# Redesigning a three-helix minibinder against an ASCH domain-containing protein

The target is an ASCH domain-containing protein from Enterococcaceae, and the binder is a 93-residue minibinder. Nothing here comes from the bench: the structures are computed, and each effect is called from how favorably a structure prediction model rates the interface.

Target sequence: MTIEKYWQTFLEANNFPTETTYFESFYFGNSRESAEELLKLVLDGQKTATSSAQAEYQVSGTKEPQVGDYSIVTDFEGNPQCIIQTTEILKLPFKDMTYAICKLEGEDLTLKTWQEKHIAFFDAVGKQIGYTFSWDMIIIFEIFRVVYR

Starting binder sequence: MLSSEDIEELKKKLQEFIDAFESDQGRKGDEVEQRLIKAFKRFLKALNEGGDEAASEARLEAFLRFAKFLKREFPDSPALNELIAFLERILQQ

A model of the two together, with the target as the first chain:
């Protein structure tokens, strides 16, 4: 099923106007294995959040996610698997992250592990797209729920 | 400011690049590459929704830089090379 057909099926199932748009489509992770693993965490209710750097949207000039946005989560091959809706956005400096918050991503057992992974990730991304990782940089922490499977 | 024809050509080249990139099953997921592809998808979406600033010079320059980074990893991608050539052409006008 294509992304567009999947989206229209969701709109029809919920009696939404056909011109209703979604924010983005994507898979979690960086490999087939991690994409499958993280998708399972989402569908099982273990993963209810995701993080991005505000700087990413600033350097690309693209819109930040907002509460109410729908996104389509795919498998690694791009086949649509579920729709999530952003229910809350927390913006906080990276240094202010707590385990009580980051545990909602469902991926890490400790704050330290979350920090190490995200430092490496944001440093690599920032070097390529034009921002510098710092402990003061603003994290966009999206909390979401699955609204369609 | 880009003409309507240039905007439609930009949309076409962006879509062709995104489709080619996502259909390449030999590509390994690099988190930086995935973030760049998401940014390209957001750019195309903004162009499809309209608005004069969707194709600002600053945004075109940023996406040229992103495309050139991806070219280092995918030097033989025709869709990527055509997108870069197009962006370079419209930025020099």
């Amino acid at each position: 099923m294509t992304i567009e057909k999947y989206w229209q099926t969701f709109l029809e199932a919920n009696n939404f106007p056909t011109e209703t748009t979604y924010f983005e489509s994507f898979y979690f992770g960086n490999s087939r294995e991690s994409a499958e693993e993280l998708l399972k965490l989402v569908l099982d209710g273990q993963k209810t959040a995701t993080s991005s750097a505000q700087a990413e949207y600033q350097v690309s000039g693209t819109k930040e996610p907002q509460v109410g946005d729908y996104s389509i989560v795919t498998d690694f091959e791009g086949n649509p698997q579920c729709i999530i809706q952003t229910t809350e956005i927390l913006k906080l400096p990276f240094k202010d992250m707590t385990y009580a918050i980051c545990k909602l991503e469902g991926e890490d057992l400790t704050l330290k592990t979350w920090q190490e992974k995200h430092i490496a990730f944001f440093d690599a991304v920032g070097k390529q797209i034009g921002y510098t990782f710092s402990w003061d940089m603003i994290i966009i922490f999206e909390i979401f729920r699955v609204v369609y499977r | 400011m880009l003409s309507s024809e240039d905007i439609e050509e930009l949309k076409k080249k962006l879509q062709e690049f995104i489709d080619a990139f996502e259909s390449d099953q030999g590509r390994k997921g690099d988190e930086v590459e995935q973030r760049l592809i998401k940014a390209f998808k957001r750019f195309l979406k903004a162009l499809n929704e309209g608005g004069d600033e969707a194709a600002s010079e600053a945004r075109l320059e940023a996406f040229l830089r992103f495309a050139k980074f991806l070219k280092r990893e995918f030097p033989d991608s025709p869709a990527l090379n055509e997108l870069i050539a197009f962006l370079e052409r419209i930025l020099q006008q």

The starting design meets the target mainly through its second and third helices. On helix 2, V32 and L36 pack against the target's helical residues A124, V125, Q128 and I129. Basic side chains cover the more polar side: R35 pairs with the target's E56, K38 with E24, and R42 with both. K41 and K45 hydrogen-bond to the backbone of the target loop at S25 and Y22, while E31 reaches N30 and F121. On helix 3, F63 and F66 sit against S60, F66 also touches I129, F69 packs on Q128, and R59 and R65 hydrogen-bond to the backbone of G61 and I129.

## Q25I and F63Y

If I had to sum up Q25I with F63Y in a word, it'd be worse, as predicted binding goes. In the best design so far, still the starting one, loop residue Q25 only grazes the target's R32, while F63 on helix 3 packs on S60. The mutant's predicted pose is too uncertain to show what replaces those contacts. Tyrosine keeps the ring but adds a polar hydroxyl, which may suit this spot poorly; the pairing leaves that open.

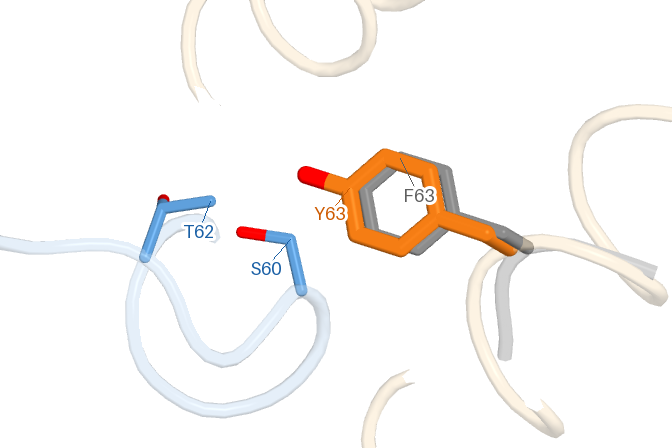
Close-up of F63Y, with the old side chain in gray, the new one in orange and the target's S60 and T62 in blue. Dashes in these pictures mark polar contacts in a single prediction; the text follows the consensus of the predictions, so the two can differ.

## D30E and F63L

Summary for D30E with F63L: a large predicted setback. D30, in the loop before helix 2, makes only marginal contact with the target's N30, and glutamate preserves its charge. F63L replaces the aromatic ring that packs on S60 with a smaller aliphatic side chain. That loss of aromatic surface may be the costlier part, but the two changes are not separated, and the model gives no reliable placement for either. The starting design remains the one to beat.

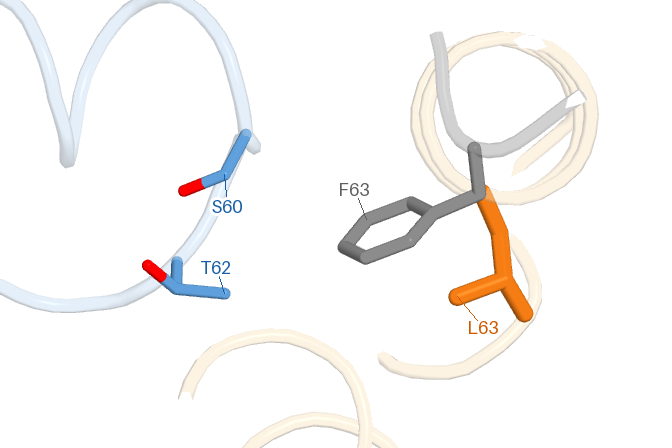
Close-up of F63L, with the target's S60 and T62.

## F43M and R59Y

Consider F43M with R59Y. Relative to the best design so far, the predicted affinity of this binder for the target is lowered. F43, on helix 2, has only a slight contact with the target's T62. R59, on helix 3, packs on G61 and hydrogen-bonds to its backbone. Tyrosine gives up arginine's positive charge and puts a bulky ring there, which may fit badly beside small residues. The mutant's pose is not trustworthy enough to test that, and neither change can be blamed alone. The mutant is set aside.

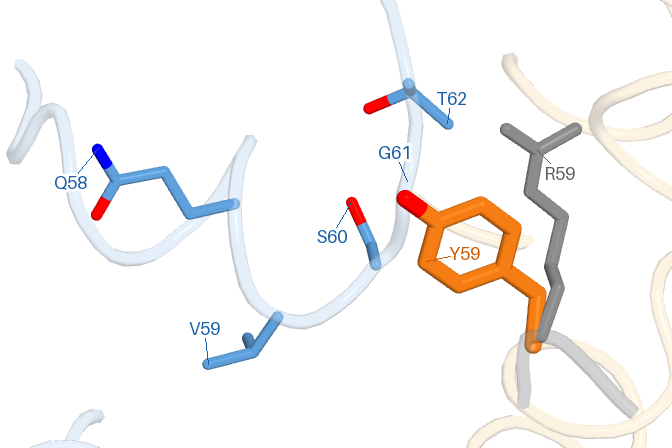
Close-up of R59Y, with the target's Q58, V59, S60, G61 and T62.

## E31D and R65F

If I had to sum up E31D with R65F in a word, it'd be worse, and by a wide margin in the prediction. E31, at the start of helix 2, hydrogen-bonds to the target's N30 and packs on N30 and F121; aspartate is the same charge on a shorter side chain. R65, on helix 3, hydrogen-bonds to the backbone of I129, something phenylalanine's side chain cannot do. That lost polarity is a plausible cause, though the pair hides each share and the new contacts cannot be read with confidence. The starting design stands.

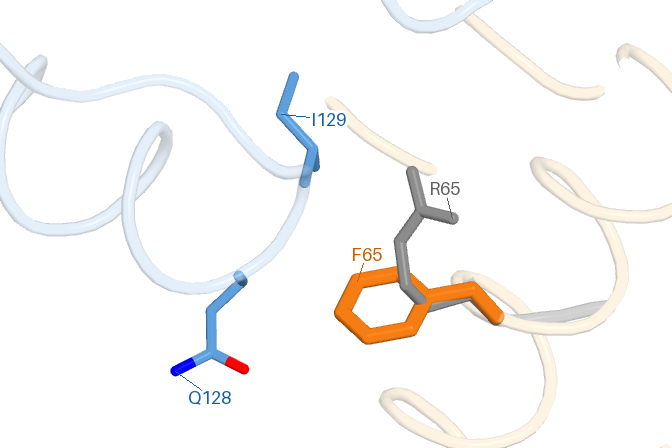
Close-up of R65F, the mutant laid onto the earlier design's pose, with the target's Q128 and I129.

## R65Y

Summary for R65Y: a setback, and a large one by prediction. This time R65 changes alone, so the effect belongs to it. Tyrosine has a hydroxyl that could hydrogen-bond, yet it does not rescue the position. Like phenylalanine, it lacks arginine's positive charge and flexible length, which may be what the site near I129 needs. The pose is again too unsure to show what tyrosine does instead, and R65 stays.

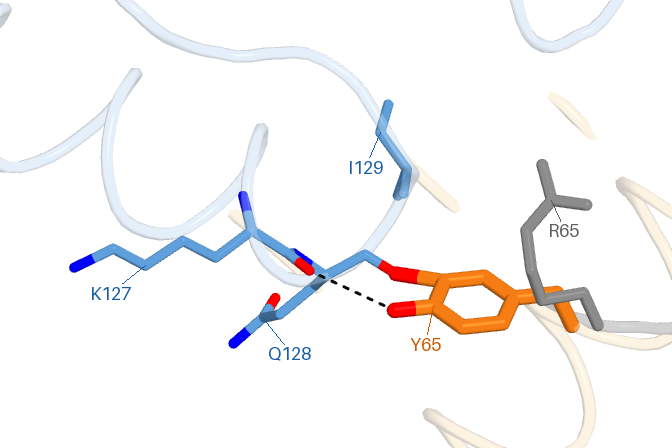
Close-up of R65Y, with the target's K127, Q128 and I129.

## F66Q and F69M

Consider F66Q with F69M. Relative to the best design so far, the predicted affinity is lowered, and greatly. Both residues lie on helix 3: F66 packs on the target's S60 and I129, F69 on Q128. Glutamine puts a polar, non-aromatic side chain against I129, a poor match for a greasy neighbor, while methionine stays nonpolar but loses the ring. The first swap looks the harsher, though only as a guess, since the changes come together and the model settles on no clear arrangement. Neither is kept.

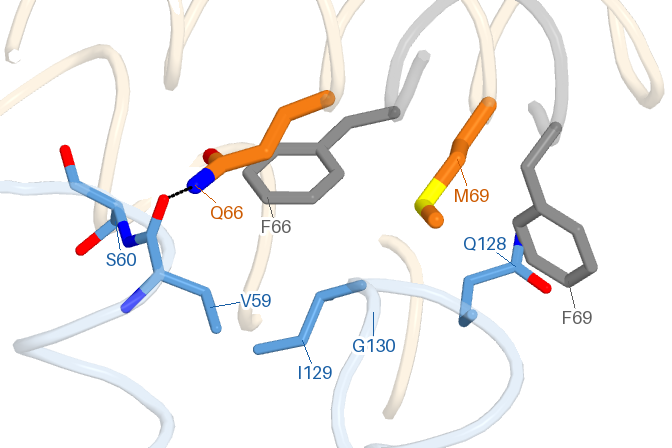
Close-up of F66Q and F69M, with the target's V59, S60, Q128, I129 and G130.

## K45V and A62I

If I had to sum up K45V with A62I in a word, it'd be neutral, in predicted terms. K45, toward the end of helix 2, hydrogen-bonds to the backbone of the target's Y22 and packs on F23; V45 has no lasting contact. On helix 3, A62 lightly touches V59, and I62 adds only a faint touch on S60. Elsewhere R35 now packs on V125 and R65 hydrogen-bonds to the backbone of Q128, which may offset the loss. With no gain predicted, the starting design is retained.

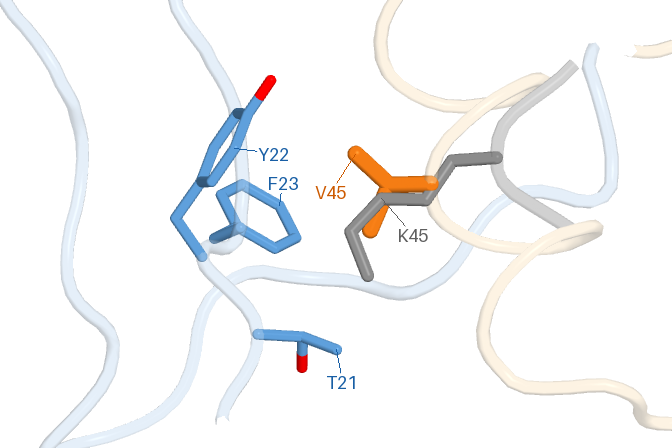
Close-up of K45V, with the target's T21, Y22 and F23.

## G29T and F66Y

Summary for G29T with F66Y: a predicted improvement. In the loop before helix 2, G29 grazes the target's N30, and T29 makes similarly light contacts with Y27, N30 and F76. On helix 3, Y66 still packs on I129, gives up the contact with S60, and gains a hydrogen bond to the backbone of I129. Tyrosine plausibly suits the spot because it keeps the aromatic ring and adds a polar group, though G29T may contribute too. Both changes carry forward in the new best design.

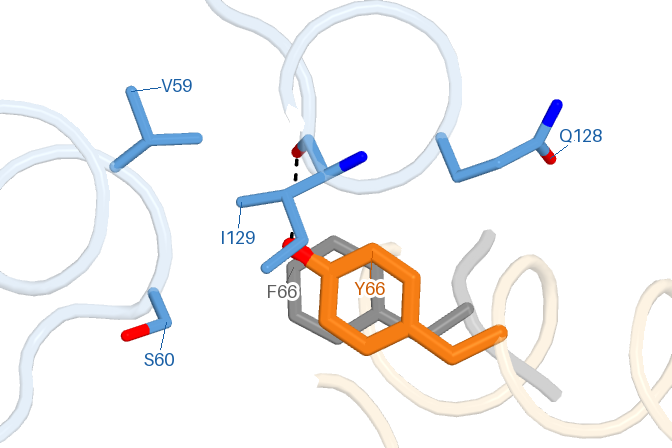
Close-up of F66Y, with the target's V59, S60, Q128 and I129.

## E31F and R35E

Consider E31F with R35E. Relative to the best design so far, the predicted affinity is raised. Both changes are on helix 2. F31 packs on the target's N30 and F121, as E31 does, but with an aromatic ring that should suit F121 better. R35E is puzzling: it trades a salt bridge with the target's E56 for a like charge close by, while still packing on F121 and V125. The contacts don't explain why that is tolerated, and F31 may be making up for it. Both changes are kept.

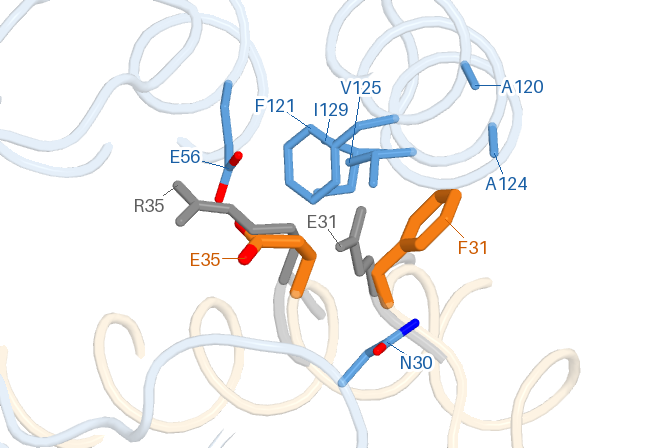
Close-up of R35E and E31F, with the target's N30, E56, A120, F121, A124, V125 and I129.

## F31T and V32T

If I had to sum up F31T with V32T in a word, it'd be worse, with a large predicted drop. T31 hydrogen-bonds to the target's N30 and still packs on F121, but its ring is gone. T32 keeps Q128 and loses A124 and V125, both of which V32 covers. Threonine is more polar than either original residue, so this nonpolar patch probably loses burial. The two losses cannot be ranked, and F31 and V32 stay.

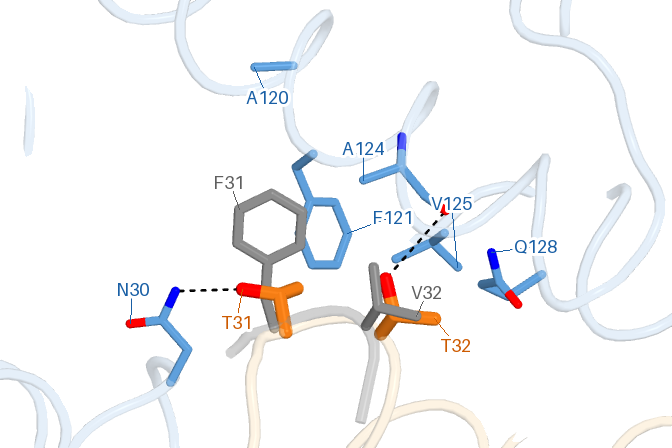
Close-up of F31T and V32T, with the target's N30, A120, F121, A124, V125 and Q128.

## R59I

Summary for R59I: an improvement, by prediction, and one that belongs to this change alone. On helix 3, R59 packs on the target's G61 and hydrogen-bonds to the backbone of S60 and G61. I59 gives up those hydrogen bonds and packs on both residues instead. A compact nonpolar side chain may simply fit better beside such small neighbors. Elsewhere, R42 hydrogen-bonds to T62 and E49 forms a salt bridge with K63. I59 joins the best design so far.

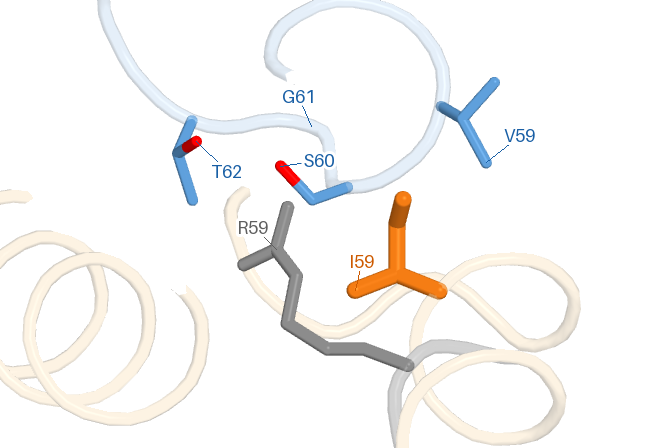
Close-up of R59I, with the target's V59, S60, G61 and T62.

## V32I and A39S

Consider V32I with A39S. Relative to the best design so far, the predicted affinity is lowered. I32 packs on the same target residues as V32, namely A124, V125 and Q128, and S39 touches I129 as lightly as A39 does. The losses appear elsewhere: Q34 no longer hydrogen-bonds to the backbone of G29, L36 no longer packs on I129, and R42 drops its hydrogen bond to T62. Isoleucine's extra bulk may disturb a snug fit, but the pair leaves this unsettled. Neither change is adopted.

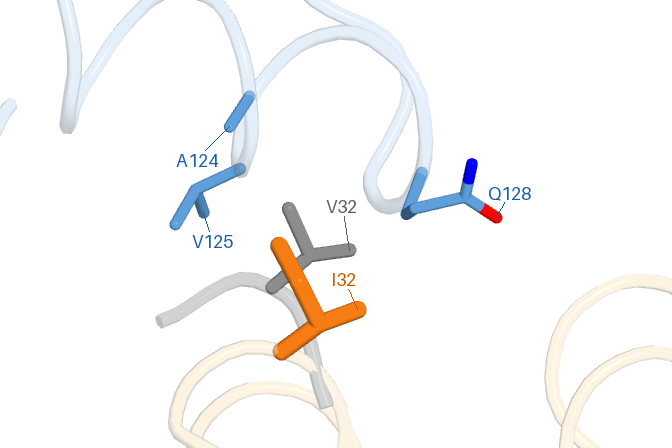
Close-up of V32I, with the target's A124, V125 and Q128.

## V32R and E49K

If I had to sum up V32R with E49K in a word, it'd be worse, again by a large predicted margin. R32 brings a positive charge to a largely nonpolar patch, keeping A124 and Q128 but losing V125. Near the end of helix 2, K49 replaces a salt bridge to the target's K63 with a like charge nearby. Both swaps are chemically unfavorable, so the blame can't be divided. V32 and E49 remain.

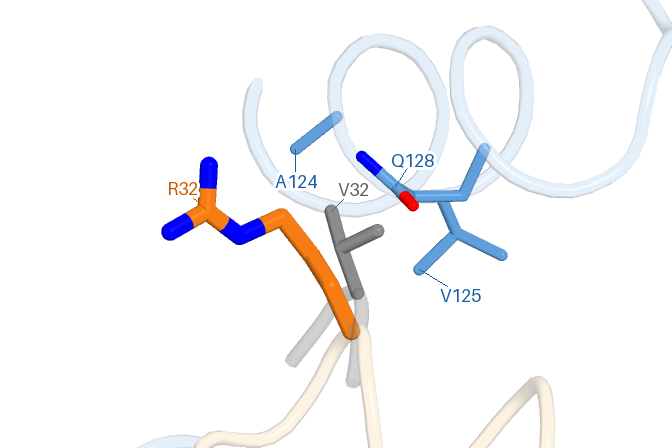
Close-up of V32R, with the target's A124, V125 and Q128.

## F63I

Summary for F63I: a setback, and a large one in the prediction. Here F63 changes alone. I63 has no lasting contact with the target, where F63 packs on S60, and I59 also comes away from S60. New contacts from binder residues Q25 and R27 to the target's R32 and F76 do not compensate. Isoleucine is nonpolar but has no ring, which suggests that greasiness alone is not enough here. F63 is retained.

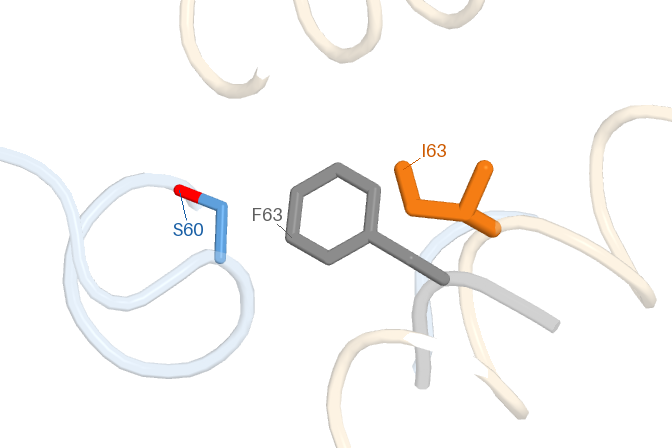
Close-up of F63I, with the target's S60.

## K38R and A39I

Consider K38R with A39I. Relative to the best design so far, the predicted affinity is raised. On helix 2, R38 keeps both the salt bridge with the target's E24 and the packing on F26. A39 barely reaches I129, whereas I39 packs on it and on E56. The larger nonpolar side chain is the likelier source of the gain, though the pair doesn't prove it. R27 also gains contact with F76, while Q34 and R42 each lose a hydrogen bond. Both changes carry forward.

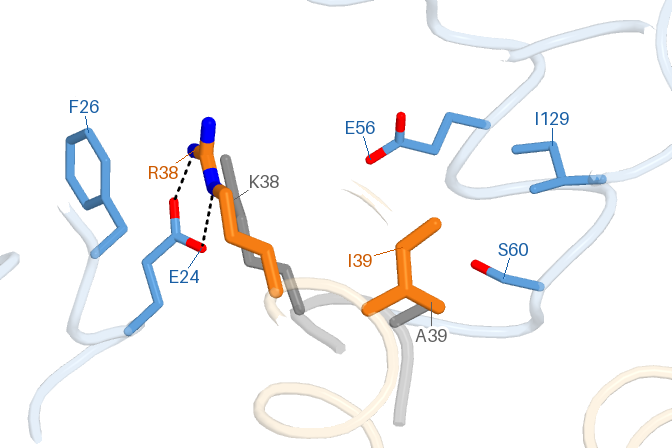
Close-up of K38R and A39I, with the target's E24, F26, E56, S60 and I129.

## R27K and F69Y

If I had to sum up R27K with F69Y in a word, it'd be neutral, as far as the prediction can tell. In the loop before helix 2, R27 packs on the target's F76 and hydrogen-bonds to its backbone; K27 keeps the charge but loses the contact. Y69, on helix 3, packs on Q128 just as F69 does, presumably because the ring is preserved. The best design so far is unchanged.

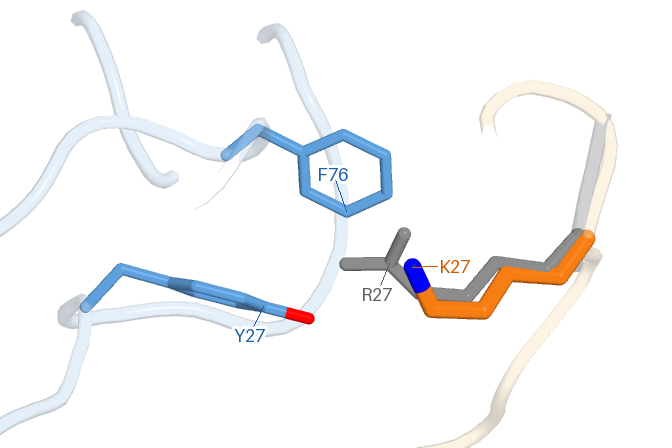
Close-up of R27K, with the target's Y27 and F76.

## E49Y and F69N

Summary for E49Y with F69N: a neutral change, by prediction. Y49 packs on the target's T21, as E49 does. N69 swaps F69's packing on Q128 for hydrogen bonds to that residue's side chain and backbone, a reasonable trade beside a polar partner. K45 loses its hydrogen bond to the backbone of Y22. Neither change is taken up.

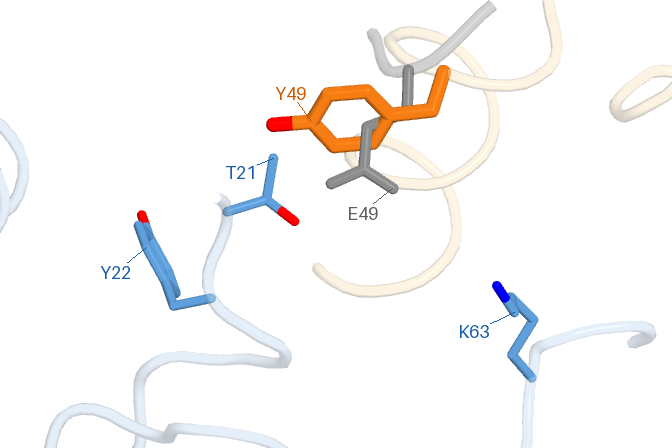
Close-up of E49Y, with the target's T21, Y22 and K63.

## The final design

The overall best is the design carrying G29T, E31F, R35E, K38R, A39I, R59I and F66Y. It is predicted to be far better than the start, with a confidently modelled interface.

Final binder sequence: MLSSEDIEELKKKLQEFIDAFESDQGRKTDFVEQELIRIFKRFLKALNEGGDEAASEAILEAFLRYAKFLKREFPDSPALNELIAFLERILQQ

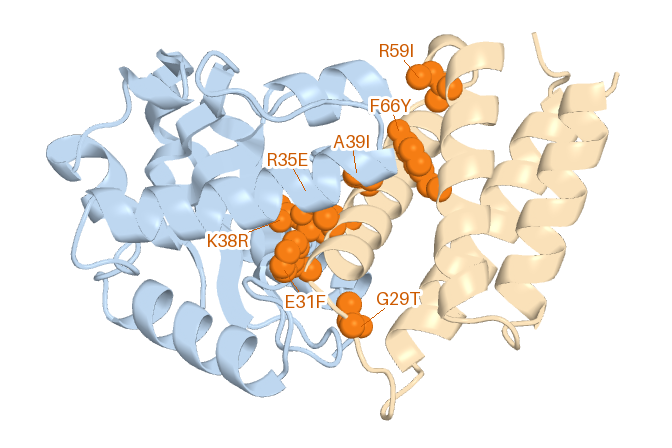
The whole final complex, with the target in pale blue, the binder in pale orange and the side chains that differ from the start as orange spheres.

## What this target wants from a binder

The predictions favor a nonpolar core on helix 2. Position 31 does well with an aromatic residue facing F121, and position 32 with valine against A124 and V125; threonine, isoleucine and arginine at 32 all come in losing pairs. Isoleucine at 39, near I129, comes in a winning one.

Around that core, basic residues at 38 and 42 answer the target's acidic E24 and E56. Glutamate at 35 is accepted beside E56, but that is an oddity of one pair, not a rule.

On helix 3, the clearest lessons come from single changes: keep F63 and R65, and prefer isoleucine to arginine at 59. Position 66 favors a ring, with tyrosine promising. Position 69 looks forgiving, since tyrosine and asparagine both appear in neutral pairs.

What to avoid is polar or charged side chains against the A124 and V125 patch, and loss of the ring at 63.